Target, thioredoxin from Arachis: MCGTAITEINETQFNDTVLKANRSVLVEFVANWCGPCRLISPTMESLTQEYEDRLTVTKVDHDANPRLIEEYKVYELPTLIHFKNGQEVPESRRESAITKVKLKDYVDALLESISIS

Starting antibody Fv, with VH and VL each numbered sequentially: VH: QVQLVQSGGEVKKPGASVKVSCKASGYTYGSSRISWVRQAPGQGLEWMGWIFDASGYAKYAQKVQGRVSMTIDTHTSTANMELRSLRSDDTAVYYCAKLFFIAAGSPGSKLKLVWGQGTTVTVSS VL: DVVMTQSPLSLPVTLGQPASISCRSSQSLLKPDGYSYLSWFQQRPGQSPRRLIYKVSNRASGVPDRFSGSGSGTDFTLKISRVEAEDVGVYYCMQDSYSPYTFGGGTKVEIK

All structures and effects on binding described here are computed predictions, not measurements.

## VH Y57L

The first variant changes VH Y57, in CDR-H2, which lies against P66 and R67 on a target helix. Predicted binding with Y57L stays about where it is, and the starting design remains the reference. Leucine reaches the same two residues. This suggests that the position supplies mainly nonpolar surface, for which an aliphatic side chain serves about as well as a phenol ring.

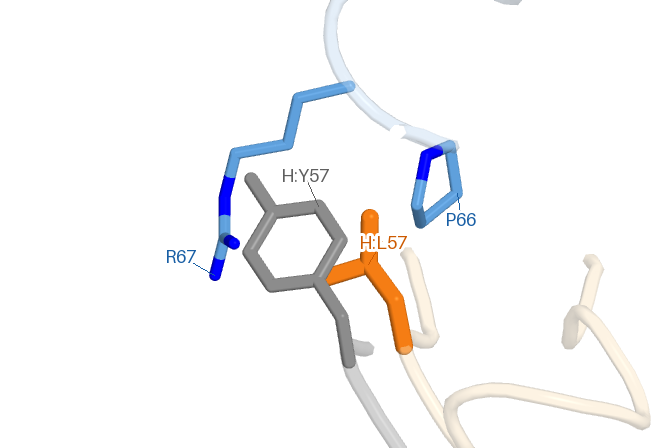
VH Y57L beside target P66 and R67, with the old side chain in gray, the new one in orange and target residues in blue. Throughout, dashed lines are the polar contacts of just the one model drawn; the text follows the consensus of the predictions, so the two can differ.

## VL K31R

VL K31, in CDR-L1, has no lasting contact with the target. With K31R, the predicted interface is better than that of the reference, and the change is carried forward. Arginine donates a hydrogen bond to the backbone of target E71 and rests against target K73, although VL D96 loses its salt bridge to K73. Since the charge is unchanged, the gain probably comes from the longer reach and additional hydrogen-bond donors of the guanidinium group.

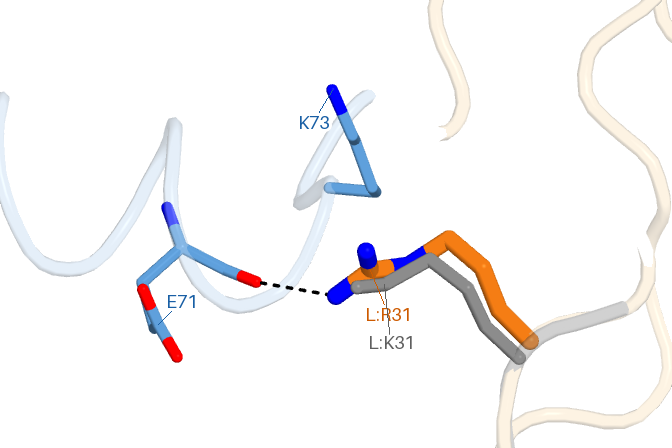
VL K31R with target E71 and K73.

## VH R33I/P107D

VH R33, in CDR-H1, hydrogen-bonds to target Y75, while VH P107, in CDR-H3, only grazes target P36 and S96. The sequence containing R33I/P107D is predicted to bind more loosely, so the reference is kept. I33 makes no persistent contact, and D107 remains at the margin of P36. Isoleucine cannot replace the hydrogen bond, which is one plausible cost. Removing proline may also loosen the loop, and this variant does not separate the two effects.

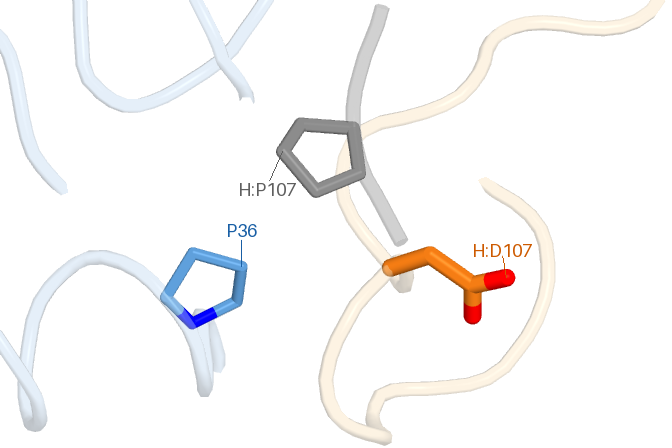
VH P107D near target P36, with the old binder superposed on the new pose.

## VH F52W/L111F

VH F52, in CDR-H2, sits against target H62 and P66, and VH L111, in CDR-H3, against target Y75. Computed binding holds roughly steady with F52W/L111F, and neither change is retained.

Both new side chains touch more of the target. W52 adds I69 and E70, with a hydrogen bond to the latter, and F111 adds W33 and E76. Elsewhere, VH R33 settles against target Y75 and VL Y35 against target R93, while VH S55 leaves target P66. The contacts do not explain why this broader coverage brings no gain, and opposing effects of the two changes cannot be excluded.

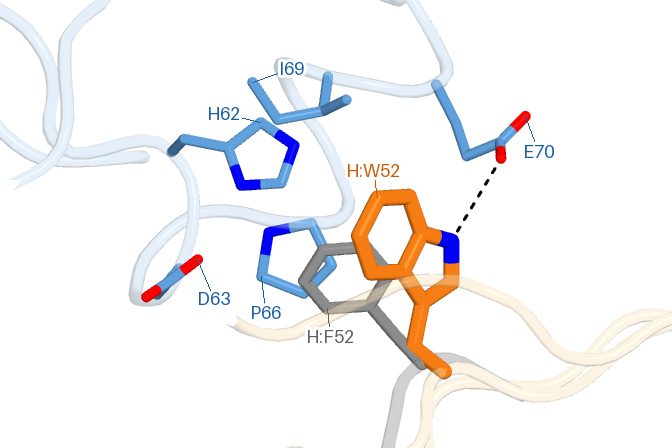
VH F52W among target H62, D63, P66, I69 and E70.

## VL D33S

VL D33, in CDR-L1, lies against target R93 and forms a salt bridge with it, but is also close to the like charge of target E88. The modelled interface for D33S improves on the reference, and this variant becomes the new reference.

Serine keeps the contact with R93 without the salt bridge. VH A104 gains a main-chain hydrogen bond with target G35, whereas VL R31 and VL Y101 lose their contact and hydrogen bond, respectively, with target K73. A likely reading is that repulsion from E88 offsets the value of the salt bridge, so that a small neutral residue suits this mixed-charge patch better.

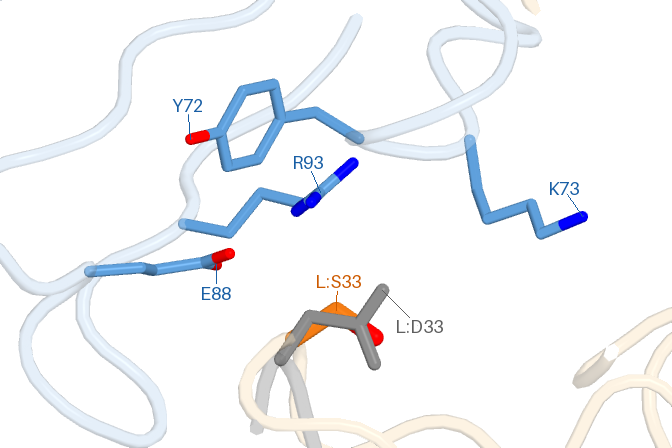
VL D33S with target Y72, K73, E88 and R93.

## VL Y101F

VL Y101, in CDR-L3, hydrogen-bonds to target E70. The sequence containing Y101F is expected to bind about as tightly as the reference, which stays in place. Lacking the hydroxyl, phenylalanine only brushes target E70 and K73. The hydrogen bond therefore seems to add little, perhaps because water satisfies the same groups nearly as well.

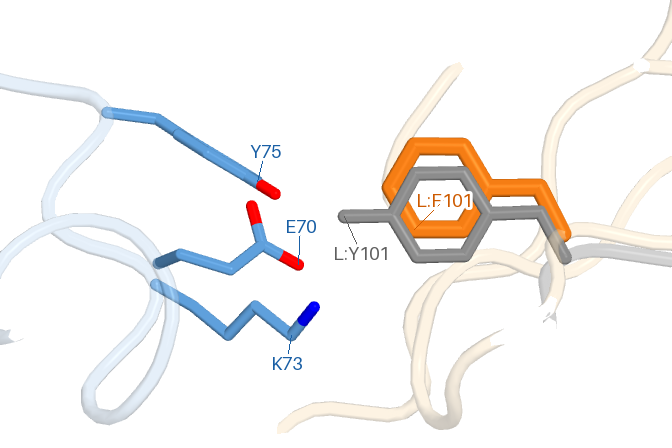
VL Y101F with target E70, K73 and Y75.

## VH G105R

VH G105, in CDR-H3, makes only glancing contact with target P36. With G105R, predicted binding is essentially unchanged, and the change is not adopted. Arginine has the same marginal contact and finds no acidic partner. The position probably faces solvent, where a long charged side chain fits without contributing.

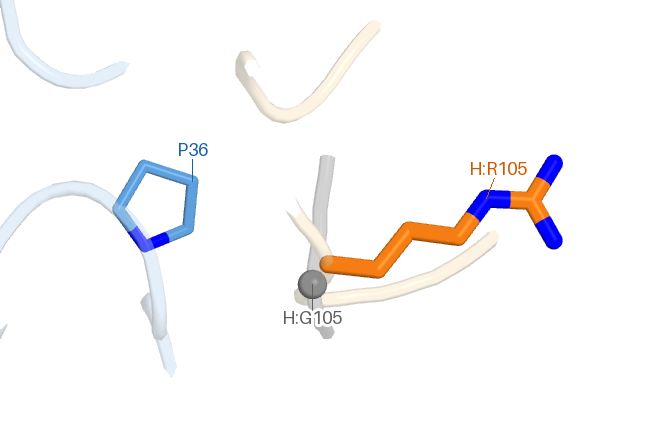
VH G105R near target P36.

## VL S33T

VL S33 rests against target R93. The interface with S33T is predicted to be worse than that of the reference, so serine stays. Threonine still meets R93, but the neighboring VL Y35 loses its packing against target E95. Both side chains are neutral and carry a hydroxyl, so absence of charge is not the only requirement here. The extra methyl on the β-carbon may crowd the site or alter the local shape of CDR-L1.

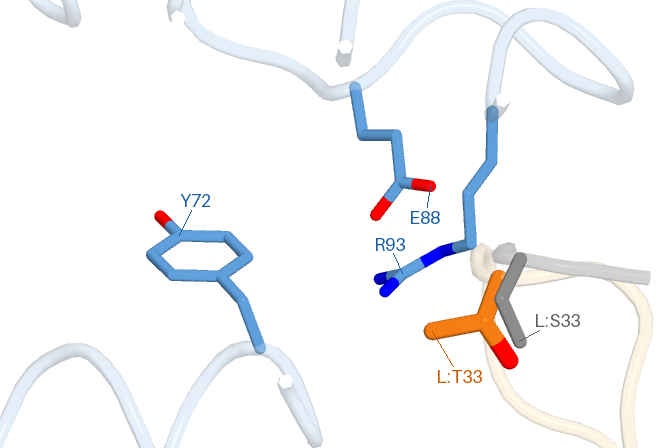
VL S33T with target Y72, E88 and R93.

## VH G30T/P107S

VH G30, in CDR-H1, lightly touches target W33 and D63, and VH P107 skims target P36. Predicted binding goes down with G30T/P107S, and the pair is discarded.

T30 only grazes W33, and S107 now lies at the edge of target S96 and A97. VH S31 loses both its backbone hydrogen bond and its packing with target D63, and VH F101 loses target H62, although VL Y101 regains its hydrogen bond to target K73. Glycine may permit a CDR-H1 conformation that threonine disfavors. However, this variant shares the loss of P107 with R33I/P107D, so altered CDR-H3 geometry is also plausible, and neither change is isolated.

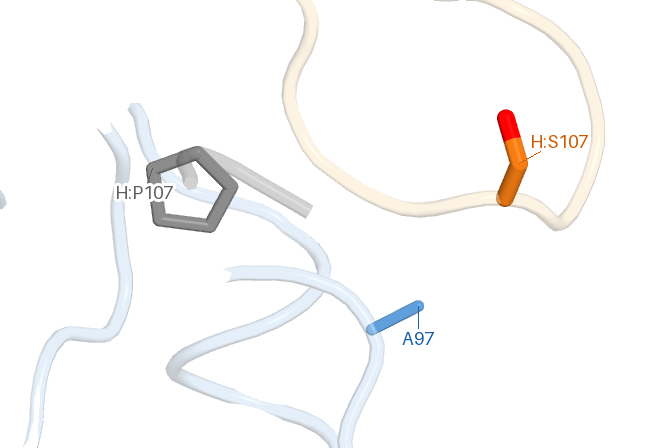
VH P107S near target A97, with the old binder superposed on the new pose.

## VH S109G

VH S109, in CDR-H3, is in faint contact with target E76 and S96. The computed interface for S109G is about equal to that of the reference, and serine is kept. Glycine is similarly peripheral, just reaching target Y75, E76 and L77. The serine side chain appears to contribute little, and the added flexibility has no evident cost.

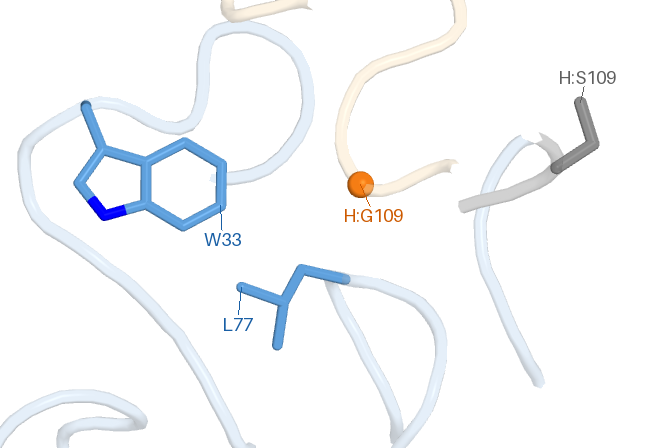
VH S109G with target W33 and L77, with the old binder superposed on the new pose.

## VL S33Y/Y37I

In CDR-L1, VL S33 contacts target R93, and VL Y37 lies against target K73 and Y75. The sequence containing S33Y/Y37I is predicted to bind far more loosely, and the reference stands.

I37 retains both partners, but Y33 leaves R93 for target Q87, E88 and P90, hydrogen-bonding to Q87. VL P32 loses its packing with target E88 and its main-chain hydrogen bond with target E91. VL Y35 gives up packing against E95 and gains a hydrogen bond to R93, while VH K110 and VL K55 pick up target E76 and Y75, respectively. The bulky tyrosine probably displaces CDR-L1, consistent with the threonine result, although loss of the ring at VL 37 may share the responsibility.

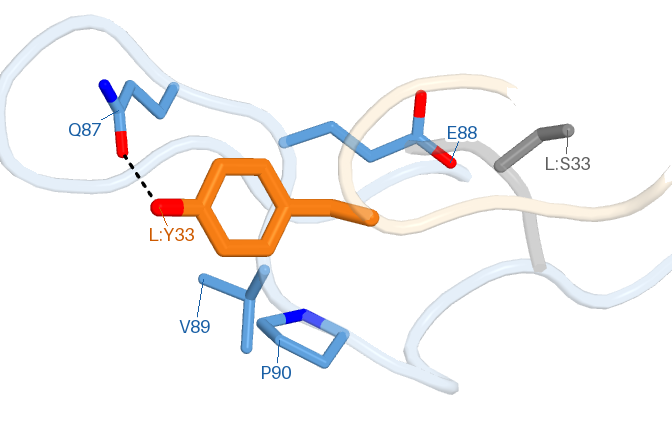
VL S33Y with target Q87, E88, V89 and P90, with the old binder superposed on the new pose.

## VH L111R/K112P

Toward the end of CDR-H3, VH L111 contacts target Y75, while VH K112 has no regular partner on the target. Modelled binding goes up with L111R/K112P, and both changes enter the reference.

Neither new residue holds a contact with the target, but the Fv adopts a different pose. At target D63, VH S31 exchanges its backbone hydrogen bond and packing for a side-chain hydrogen bond, and VH A54 moves into contact. VH R33 gains a hydrogen bond to target Y75, and VH A104 loses its bond with target G35. The benefit thus appears indirect. Proline may restrict the loop to a favorable shape, but the credit cannot be assigned to either change alone.

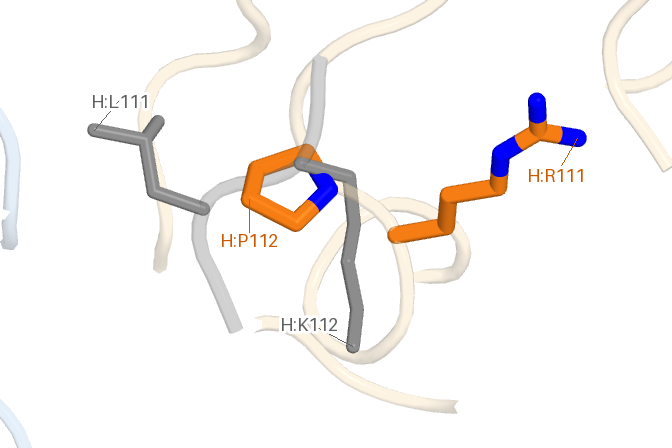
VH L111R/K112P, with the old binder superposed on the new pose and no target residue near enough to be drawn.

## VH R33K

VH R33 both hydrogen-bonds to target Y75 and lies against it. For R33K, the predicted interface is on a par with the reference, so arginine remains. Lysine preserves both interactions and adds a salt bridge to target E70, with no net benefit. Together with the isoleucine-containing variant, this suggests that a long, basic hydrogen-bond donor suits the position.

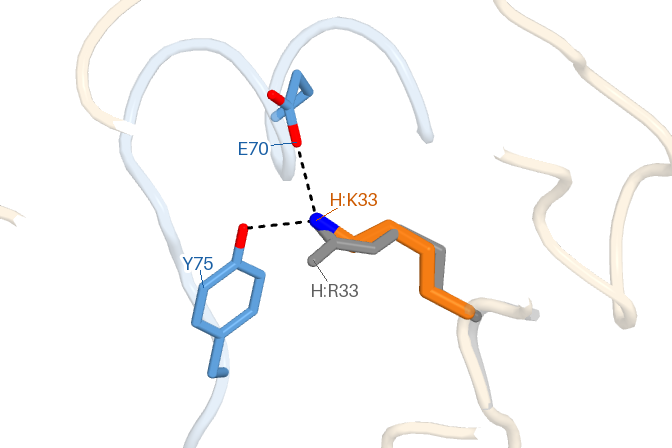
VH R33K with target E70 and Y75.

## VH S55T

VH S55, in CDR-H2, touches target P66. The sequence containing S55T is computed to bind with much the same tightness, and the change is not carried forward. Threonine keeps P66 and also reaches target A64. There is apparently room for a methyl group here, but the surface it covers may be too small to matter.

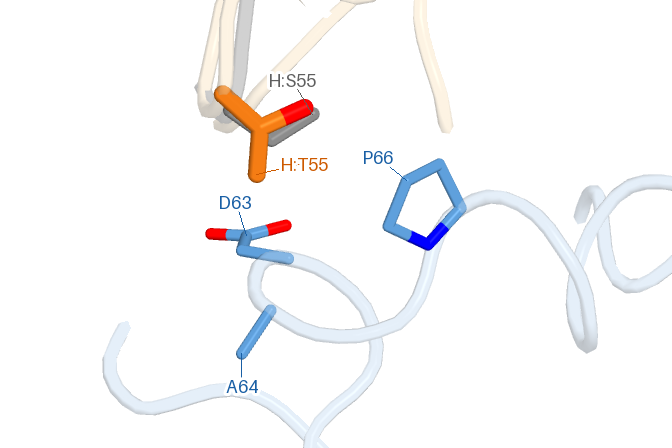
VH S55T with target D63, A64 and P66.

## VH F101H/VL R31M

VH F101, in CDR-H3, nestles among target W33, H62, I69 and Y75. VL R31 engages target E71 through a salt bridge and a hydrogen bond to its backbone. Predicted binding falls with F101H/R31M, and the reference is unchanged.

H101 retains only a faint contact with Y75, M31 has no stable partner, and VH L99 also loses target Y75. The smaller, more polar histidine probably fills the largely hydrophobic site poorly, while methionine offers E71 neither charge nor a donor. Either loss could account for the result.

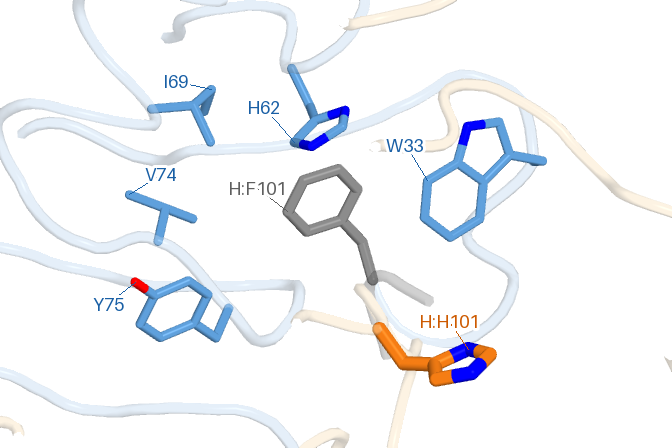
VH F101H with target W33, H62, I69, V74 and Y75.

## Final design and what the target favors

The best design combines VL K31R/D33S with VH L111R/K112P. It is predicted to bind far better than the starting Fv, and its interface is modelled with confidence.

Final sequence: VH: QVQLVQSGGEVKKPGASVKVSCKASGYTYGSSRISWVRQAPGQGLEWMGWIFDASGYAKYAQKVQGRVSMTIDTHTSTANMELRSLRSDDTAVYYCAKLFFIAAGSPGSKRPLVWGQGTTVTVSS VL: DVVMTQSPLSLPVTLGQPASISCRSSQSLLRPSGYSYLSWFQQRPGQSPRRLIYKVSNRASGVPDRFSGSGSGTDFTLKISRVEAEDVGVYYCMQDSYSPYTFGGGTKVEIK

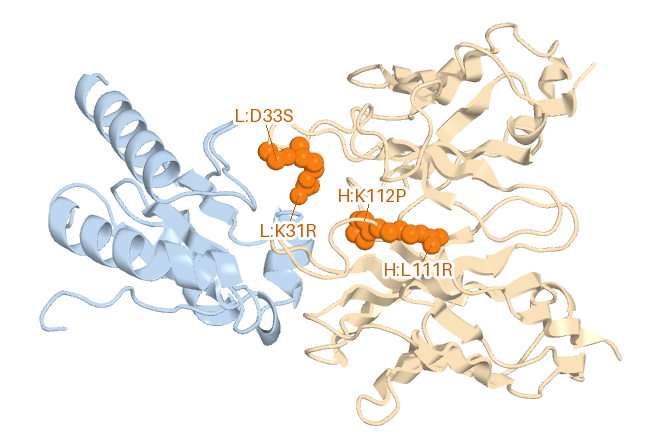
The final complex, with the target in pale blue, the binder in pale orange and side chains that differ from the start as orange spheres.

The predictions favor an aromatic, nonpolar residue at VH 101, set among target W33, H62, I69 and Y75, and a long basic donor at VH 33 for Y75, although the evidence against alternatives at both positions comes from paired changes. Around this center, VH I102 forms main-chain hydrogen bonds with target Y75 and L77, VH Y29 and A103 contact target W33, and VH S31 hydrogen-bonds to target D63. VH W50, F52 and Y57 cover the target helix from P66 to E70, with leucine tolerated at VH 57.

In VL, the predictions favor arginine at 31 for target E71 and a small neutral serine at 33 beside target E88 and R93. VL Y35 hydrogen-bonds to target E95, while VL Y37 and D96 engage target K73. In CDR-H3, the VH R111/P112 pair is preferred despite making no lasting contact itself.

The predictions argue against acidic, β-branched or, less certainly, bulky residues at VL 33, and suggest caution in replacing VH G30 or P107. The changes tried at VH 55, 105 and 109 and at VL 101 make little difference, and additional contacts alone do not reliably improve predicted binding.